Interviewer: The target is Small ubiquitin-related modifier, with this sequence: MADEKPKEGVKTENNDHINLKVAGQDGSVVQFKIKRHTPLSKLMKAYCERQGLSMRQIRFRFDGQPINETDTPAQLEMEDEDTIDVFQQQTGGVN

The starting minibinder is: SLPPEARREIERILEIFRGRITPTKMRRLGRLLVRIFRGGFPPEVLYRIGRLMREHLDAENFRRAQEAVMRLEAAWRRRRQ

Computed backbone of the complex, before any changes:
Amino acid sequence: MADEKPKEGVKTENNDHINLKVAGQDGSVVQFKIKRHTPLSKLMKAYCERQGLSMRQIRFRFDGQPINETDTPAQLEMEDEDTIDVFQQQTGGVN
Amino acid sequence: SLPPEARREIERILEIFRGRITPTKMRRLGRLLVRIFRGGFPPEVLYRIGRLMREHLDAENFRRAQEAVMRLEAAWRRRRQ
């Protein structure tokens, strides 16, 4: 009789995409779905737009390291449900 | 090269996470811990480690991992004296 294999409902649908979390220091989380080879600058811009923030006001980090605008999820070895952390840009005593 | 006490704490942290995160995340965590020991313990990195512990560890293992991170930081400070 045929093998009884478990069905994996959505696995093949997301081969090119991963879900990423963007977490603020206040505990807030915003989720994005992005292709593995799309530059993360697209996600960072979308985050700023949704939150009403300027890219100059915040910094994005993955595994504690700055994310460059040309970095992709594939290049940084990101996996589904990984978290990007957001921090406030610190300014010197110019103000 | 890593001093024995730093290597021991890094291995302890990795063992606490073993089986709770993917092999890719294990490799990334290992690289992060070595890089932190060589480069310092900035708040952004400690925040990231704290979030990783909250996401994947129960309260008991969270405390065990936190203590190991503190010992790793103490080893780093000792080398800078």
């Amino acid at each position: 009789m045929a093998d009884e294999k478990p069905k994996e409902g959505v696995k093949t649908e997301n081969n090119d995409h991963i879900n990423l979390k963007v977490a603020g220091q206040d505990g807030s989380v915003v989720q994005f779905k992005i292709k593995r080879h799309t530059p993360l600058s697209k996600l960072m811009k979308a985050y700023c737009e949704r939150q009403g923030l300027s890219m100059r006001q915040i910094r994005f980090r993955f595994d504690g390291q700055p994310i460059n605008e040309t970095d992709t999820p594939a290049q940084l070895e990101m996996e589904d449900e990984d978290t990007i952390d957001v921090f406030q840009q610190q300014t010197g005593g110019v103000n | 090269s890593l001093p024995p006490e730093a290597r021991r704490e890094i291995e302890r942290i990795l063992e606490i996470f073993r089986g709770r995160i993917t092999p890719t995340k294990m490799r990334r965590l290992g690289r992060l811990l070595v890089r932190i020991f060589r480069g310092g313990f900035p708040p952004e990195v400690l925040y990231r480690i704290g979030r990783l512990m909250r996401e994947h560890l129960d309260a008991e293992n969270f405390r065990r991992a936190q203590e190991a991170v503190m010992r790793l930081e103490a080893a780093w400070r000792r080398r800078r004296q």

Designer: All structures and changes in binding described here are computed predictions, not measurements.

Interviewer: What happens with T22P in the binder?

Designer: It is predicted to bind far worse. T22 sits in a loop, where it rests against the target's E79 and hydrogen bonds to it. With proline, the binder cannot be placed reliably on the target. Proline has no hydrogen bond donor and restricts the backbone, and either property could be responsible. The starting design remains the template, the best design so far, on which each mutant is built.

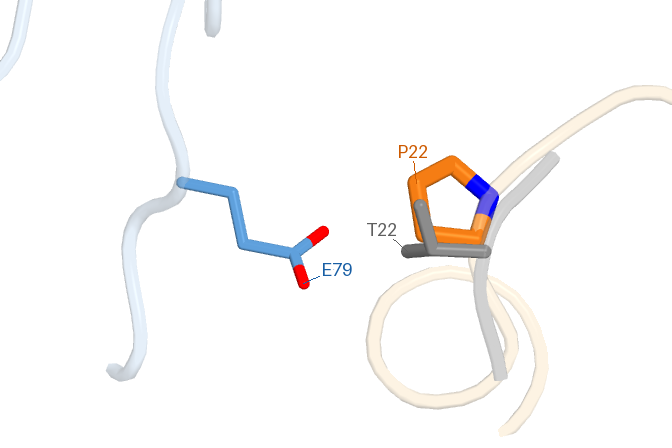
T22P is laid onto the template's pose near target E79, with the old side chain gray, the new one orange and the target blue. Dashes in these pictures mark polar contacts in a single prediction; the text counts only contacts that most of the models share.

Interviewer: And L32P?

Designer: This mutant is a poorer predicted binder, so leucine stays. L32, in helix 2, only grazes the target's D63, yet the proline version has no dependable binding pose. With so little contact to lose, the likelier cause is that proline disturbs the helix.

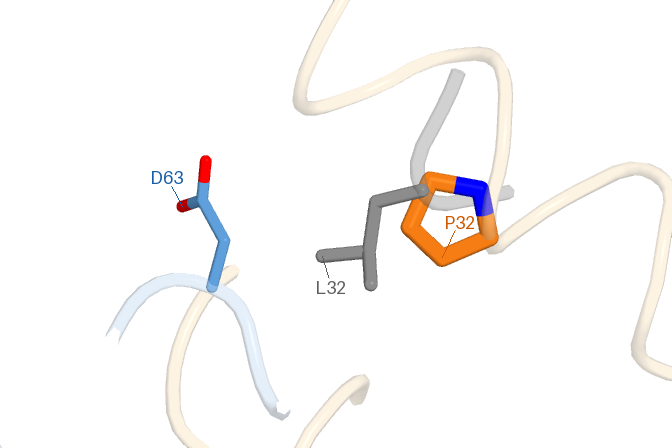
L32P is shown beside target D63.

Interviewer: What does V45A do?

Designer: It outperforms the template in silico and is carried forward. Valine and alanine at this helix 3 position both just brush the target's G64, so the contacts don't explain the gain. A smaller side chain might let the helix settle more comfortably, but that is conjecture.

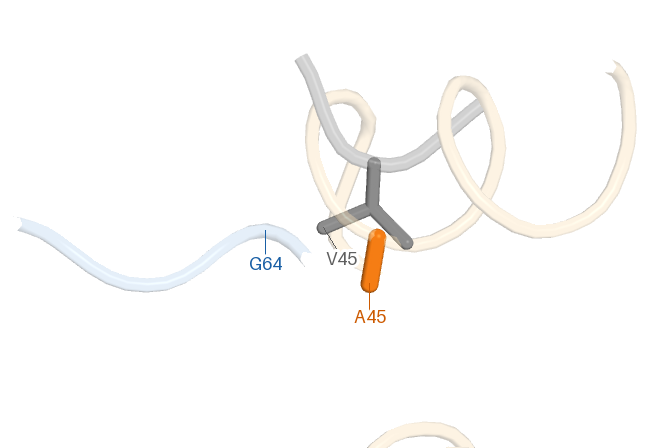
V45A is shown beside target G64.

Interviewer: How does R28K fare?

Designer: It is predicted to be severely damaging. From helix 2, R28 lies against the target's F62 and D63, forms salt bridges with D63 and D82, and hydrogen bonds to the backbone of E77. Lysine keeps the charge but yields no trustworthy pose. I infer that charge alone is insufficient: arginine's flat guanidinium group can donate hydrogen bonds over a wider span than lysine's amine.

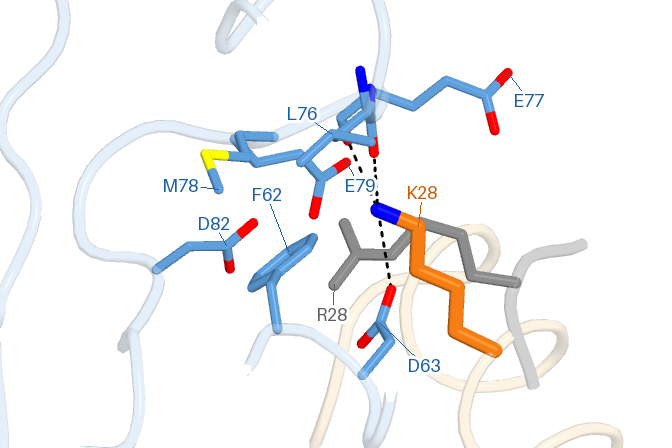
R28K is shown among target residues including F62, D63, E77 and D82.

Interviewer: What about Y47E?

Designer: It underperforms in silico. The tyrosine, on helix 3, leans on the target's strand residues D85 and F87, whereas glutamate hardly reaches F87. The change probably costs a broad packing surface, and it may also put a negative charge uncomfortably near D85.

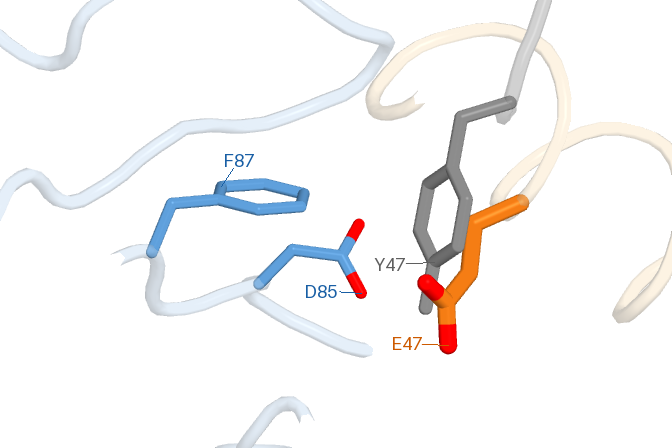
Y47E is shown with target D85 and F87.

Interviewer: And R27T?

Designer: Predicted binding is worse. R27 in helix 2 makes a salt bridge with the target's E77, while the short, neutral threonine finds no lasting contact. The binder's Y47 picks up packing against target Q25, but that apparently does not make up for the lost charge pair.

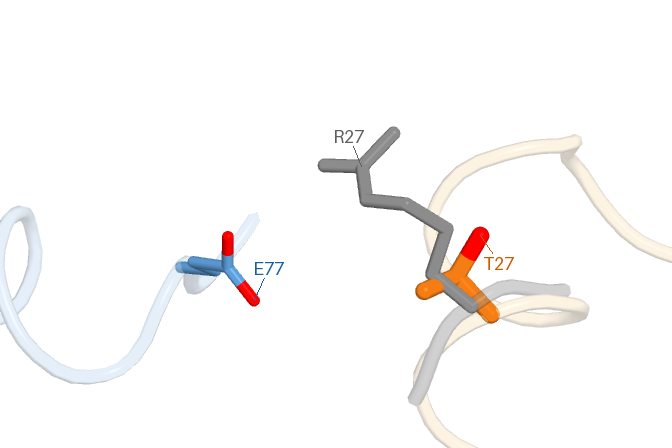
R27T is shown with target E77.

Interviewer: What comes of R28F?

Designer: A much poorer predicted binder, with no reliable placement on the target. A phenyl ring could in principle pack against the target's F62, but it cannot replace arginine's salt bridges to D63 and D82 or its hydrogen bond to the E77 backbone.

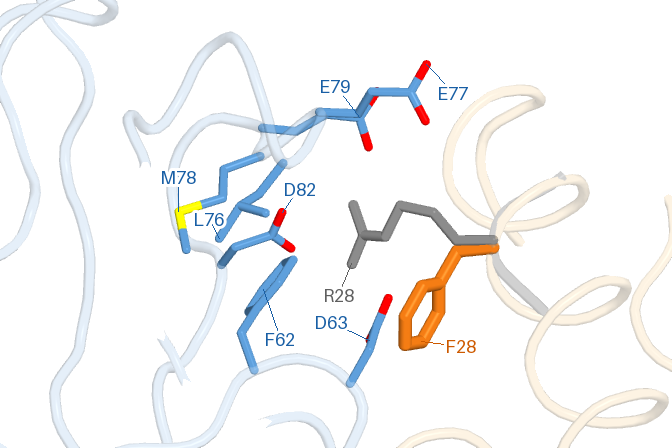
R28F is laid onto the template's pose among target residues including F62, D63, E77 and D82.

Interviewer: And R28H?

Designer: That is also predicted to bind far worse, and its pose is uncertain. Histidine can form hydrogen bonds, but it is shorter than arginine and mostly uncharged at neutral pH, so it seems poorly equipped to link the target's D63 and D82.

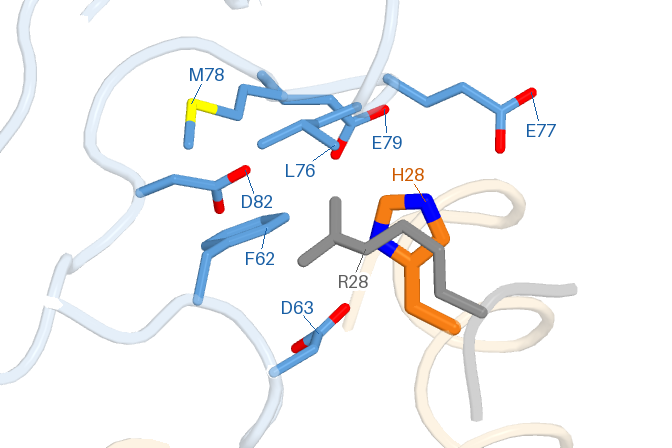
R28H is shown with nearby target residues, including D63, E77 and D82.

Interviewer: What about R28V?

Designer: It underperforms by a wide margin in silico, again without a credible pose. Valine has neither the reach nor the polar groups for arginine's contacts with the target's acidic loops, and its branching close to the backbone is less suited to a helix. The template keeps R28.

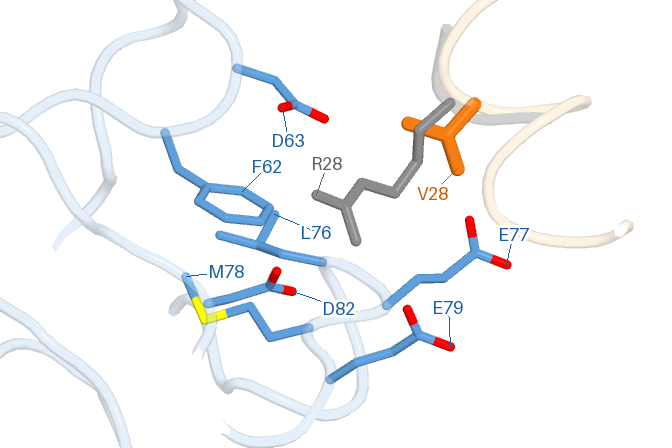
R28V is laid onto the template's pose near target residues including F62, D63 and D82.

Interviewer: How does R35Q do?

Designer: The change is predicted to be damaging. R35, on helix 2, packs against the target's Q65 and hydrogen bonds both to it and to the backbone of D63. Glutamine retains only the hydrogen bond to Q65, which suggests that arginine's extra reach is useful here.

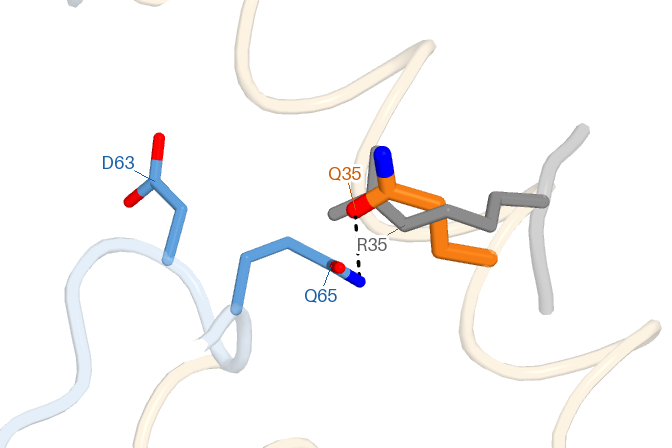
R35Q is shown with target D63 and Q65.

Interviewer: And I49L?

Designer: This is a better predicted binder, so I49L joins V45A in the template. Neither side chain at this helix 3 position keeps a steady contact with the target, leaving no direct explanation at the interface. Leucine generally favors helices more than isoleucine does, so the benefit may lie in the binder's own fold.

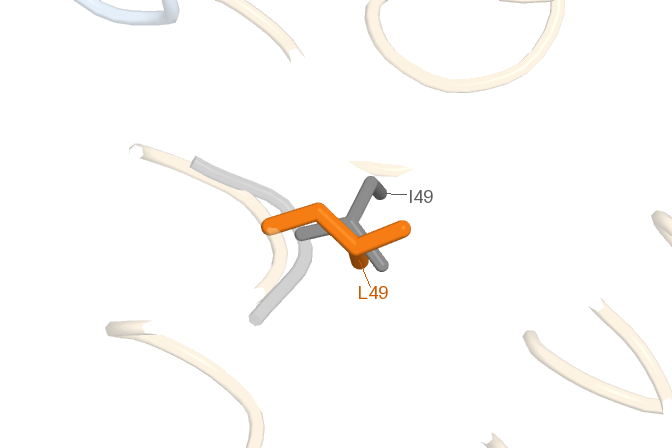
I49L is shown with no target residue close enough to be drawn.

Interviewer: What happens with E44N?

Designer: It is predicted to bind much worse. E44, on helix 3, lies against the target's R61 and F87 and forms a salt bridge with R61. Asparagine still touches R61 but loses both the bridge and the F87 contact. This part of the target is basic, and a shorter, neutral side chain appears to match it poorly.

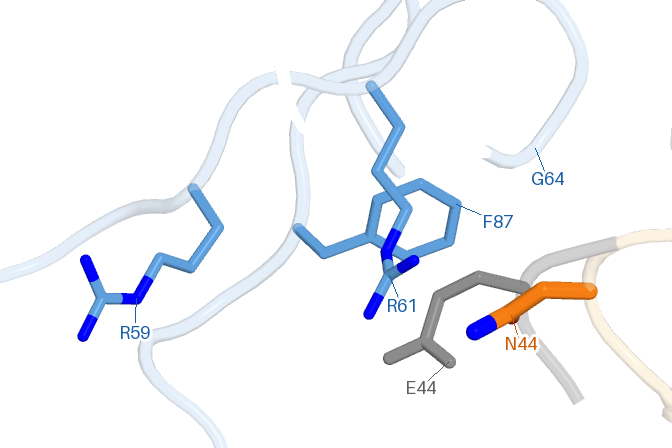
E44N is shown with target R59, R61, G64 and F87.

Interviewer: And E44W?

Designer: It too is a far poorer predicted binder. Despite its size, tryptophan keeps only the packing against target R61. Since a small amide and a large ring lose the same contacts, I infer that glutamate's combination of charge and shape is what suits this position.

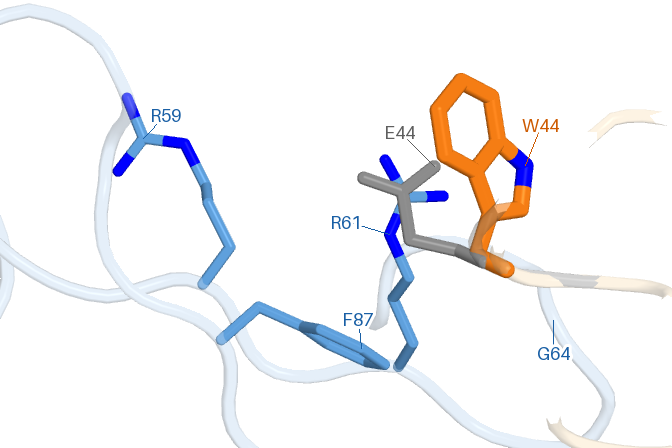
E44W is shown with target R59, R61, G64 and F87.

Interviewer: What does T24H do?

Designer: It underperforms badly in silico. T24, in helix 2, rests on the target's E79. Histidine keeps that contact, adds packing against target E77 and hydrogen bonds to its backbone. However, the binder's T22 loses its hydrogen bond and packing with E79, and the binder's K25 loses its salt bridge to the same residue. The larger ring seems to gain its own contacts at its neighbors' expense.

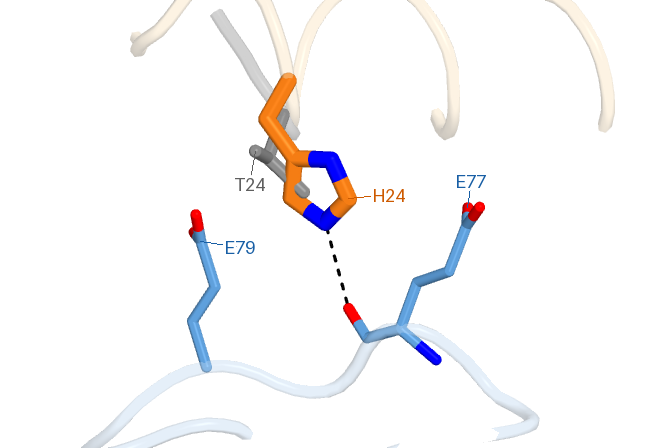
T24H is shown with target E77 and E79.

Interviewer: How about R28Y?

Designer: It is predicted to be highly damaging, and no pose can be trusted. Tyrosine offers length and a hydroxyl, but no positive charge for the target's D63 and D82. Taken with the other changes here, this suggests that the site needs arginine's charge and hydrogen bonding geometry together.

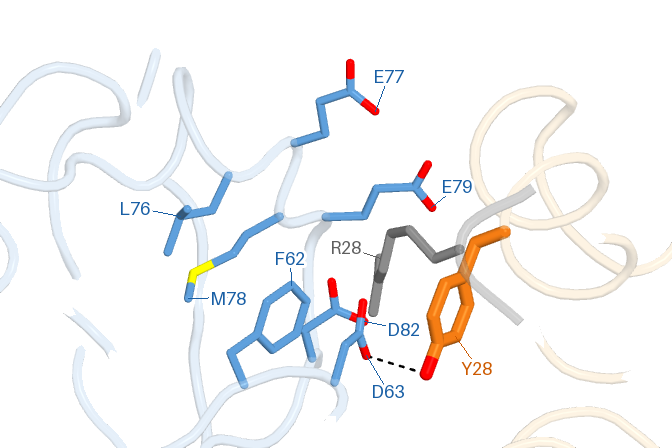
R28Y is shown among target residues including F62, D63, E77 and D82.

Interviewer: And Y47I?

Designer: The mutant is predicted to bind worse. In the current template, Y47 spreads across the target's Q25, D85 and F87, while isoleucine reaches only F87. Glutamate also shrank this footprint, so the breadth of the ring probably matters more than hydrophobicity alone.

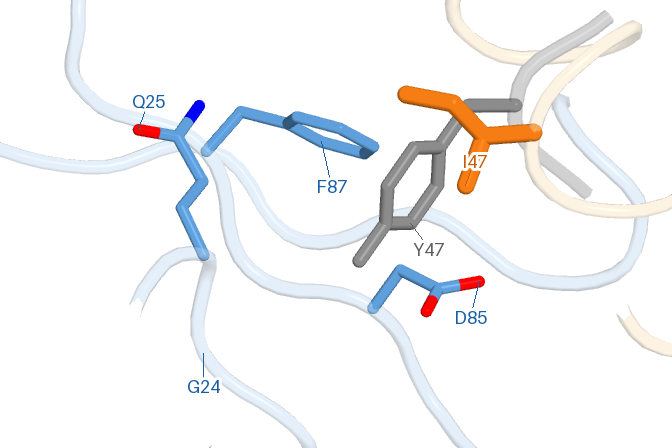
Y47I is shown with target G24, Q25, D85 and F87.

Interviewer: What comes of K25A?

Designer: A far poorer predicted binder. K25, on helix 2, forms salt bridges with the target's E79 and D82, whereas alanine merely skims E79. The binder's R28 gains a bridge to target E79 and packing on E77, while losing its packing on D63. That rearrangement does not appear to replace the missing positive charge.

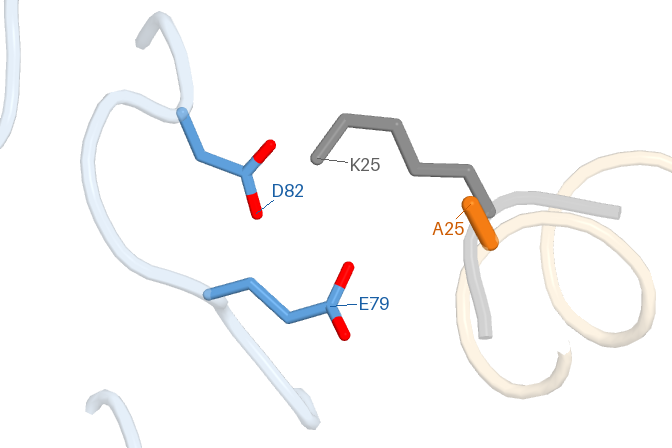
K25A is shown with target E79 and D82.

Interviewer: How does R48I fare?

Designer: It is predicted to be tolerated, about level with the template, which keeps arginine. R48, on helix 3, packs against the target's D63 and forms a salt bridge with it. Isoleucine instead lies on target D85 and F87, while the binder's E44 stops packing on R61 and its Y47 stops packing on D85. The gains and losses may roughly cancel.

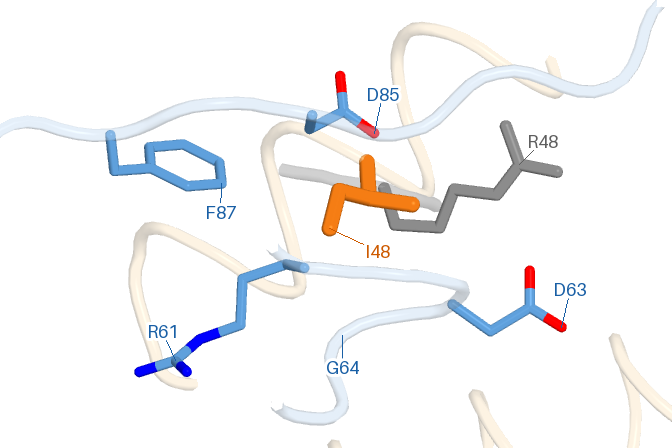
R48I is shown with target R61, D63, G64, D85 and F87.

Interviewer: And L32M?

Designer: The change is predicted to be advantageous and enters the template. Where leucine only grazes the target's D63, methionine packs against it, probably because its longer, flexible chain reaches farther while still suiting helix 2, unlike proline. The binder's R48 also switches its salt bridge from target D63 to D85, and the binder's R51 loses its bridge to D85, so the gain may involve more than the new packing.

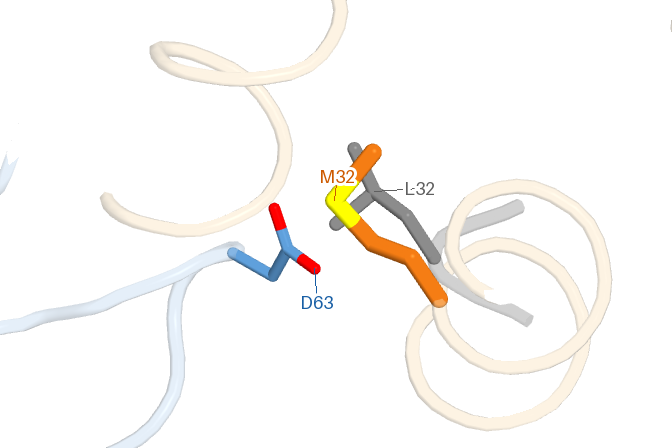
L32M is shown beside target D63.

Interviewer: Which design is best overall?

Designer: The one carrying L32M/V45A/I49L, a far better predicted binder than the start, with a confidently modelled interface. Its sequence is: SLPPEARREIERILEIFRGRITPTKMRRLGRMLVRIFRGGFPPEALYRLGRLMREHLDAENFRRAQEAVMRLEAAWRRRRQ

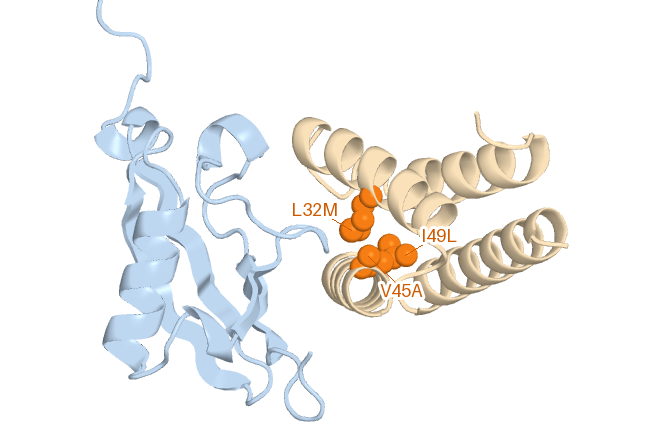
The whole final complex is shown with the target pale blue, the binder pale orange and the side chains that differ from the start as orange spheres.

Interviewer: So what does this target want from a binder?

Designer: The predictions favor a positively charged helix 2 facing the target's acidic loops. Arginine at binder position 28 is central, linking target D63, D82 and the E77 backbone, and even lysine does not stand in for it. They also favor lysine at 25 for target E79 and D82, arginine at 27 for E77, and arginine at 35 for Q65 and the D63 backbone. Compact threonines at 22 and 24 suit the space around target E79.

On helix 3, they favor glutamate at 44 beside the target's R59 and R61, with its salt bridge going to R59 in the final model, and tyrosine at 47 across target D85 and F87. Binder position 48 accepts either arginine or isoleucine. The predicted gains come from modest substitutions at the edge of the interface or away from it: methionine at 32, alanine at 45 and leucine at 49.

In the binder, the predictions argue against proline at 22 or 32, removing the charge at 25, 27, 28, 35 or 44, and giving up the ring at 47. They also disfavor extra bulk that, like histidine at 24, adds contacts while its neighbors lose theirs.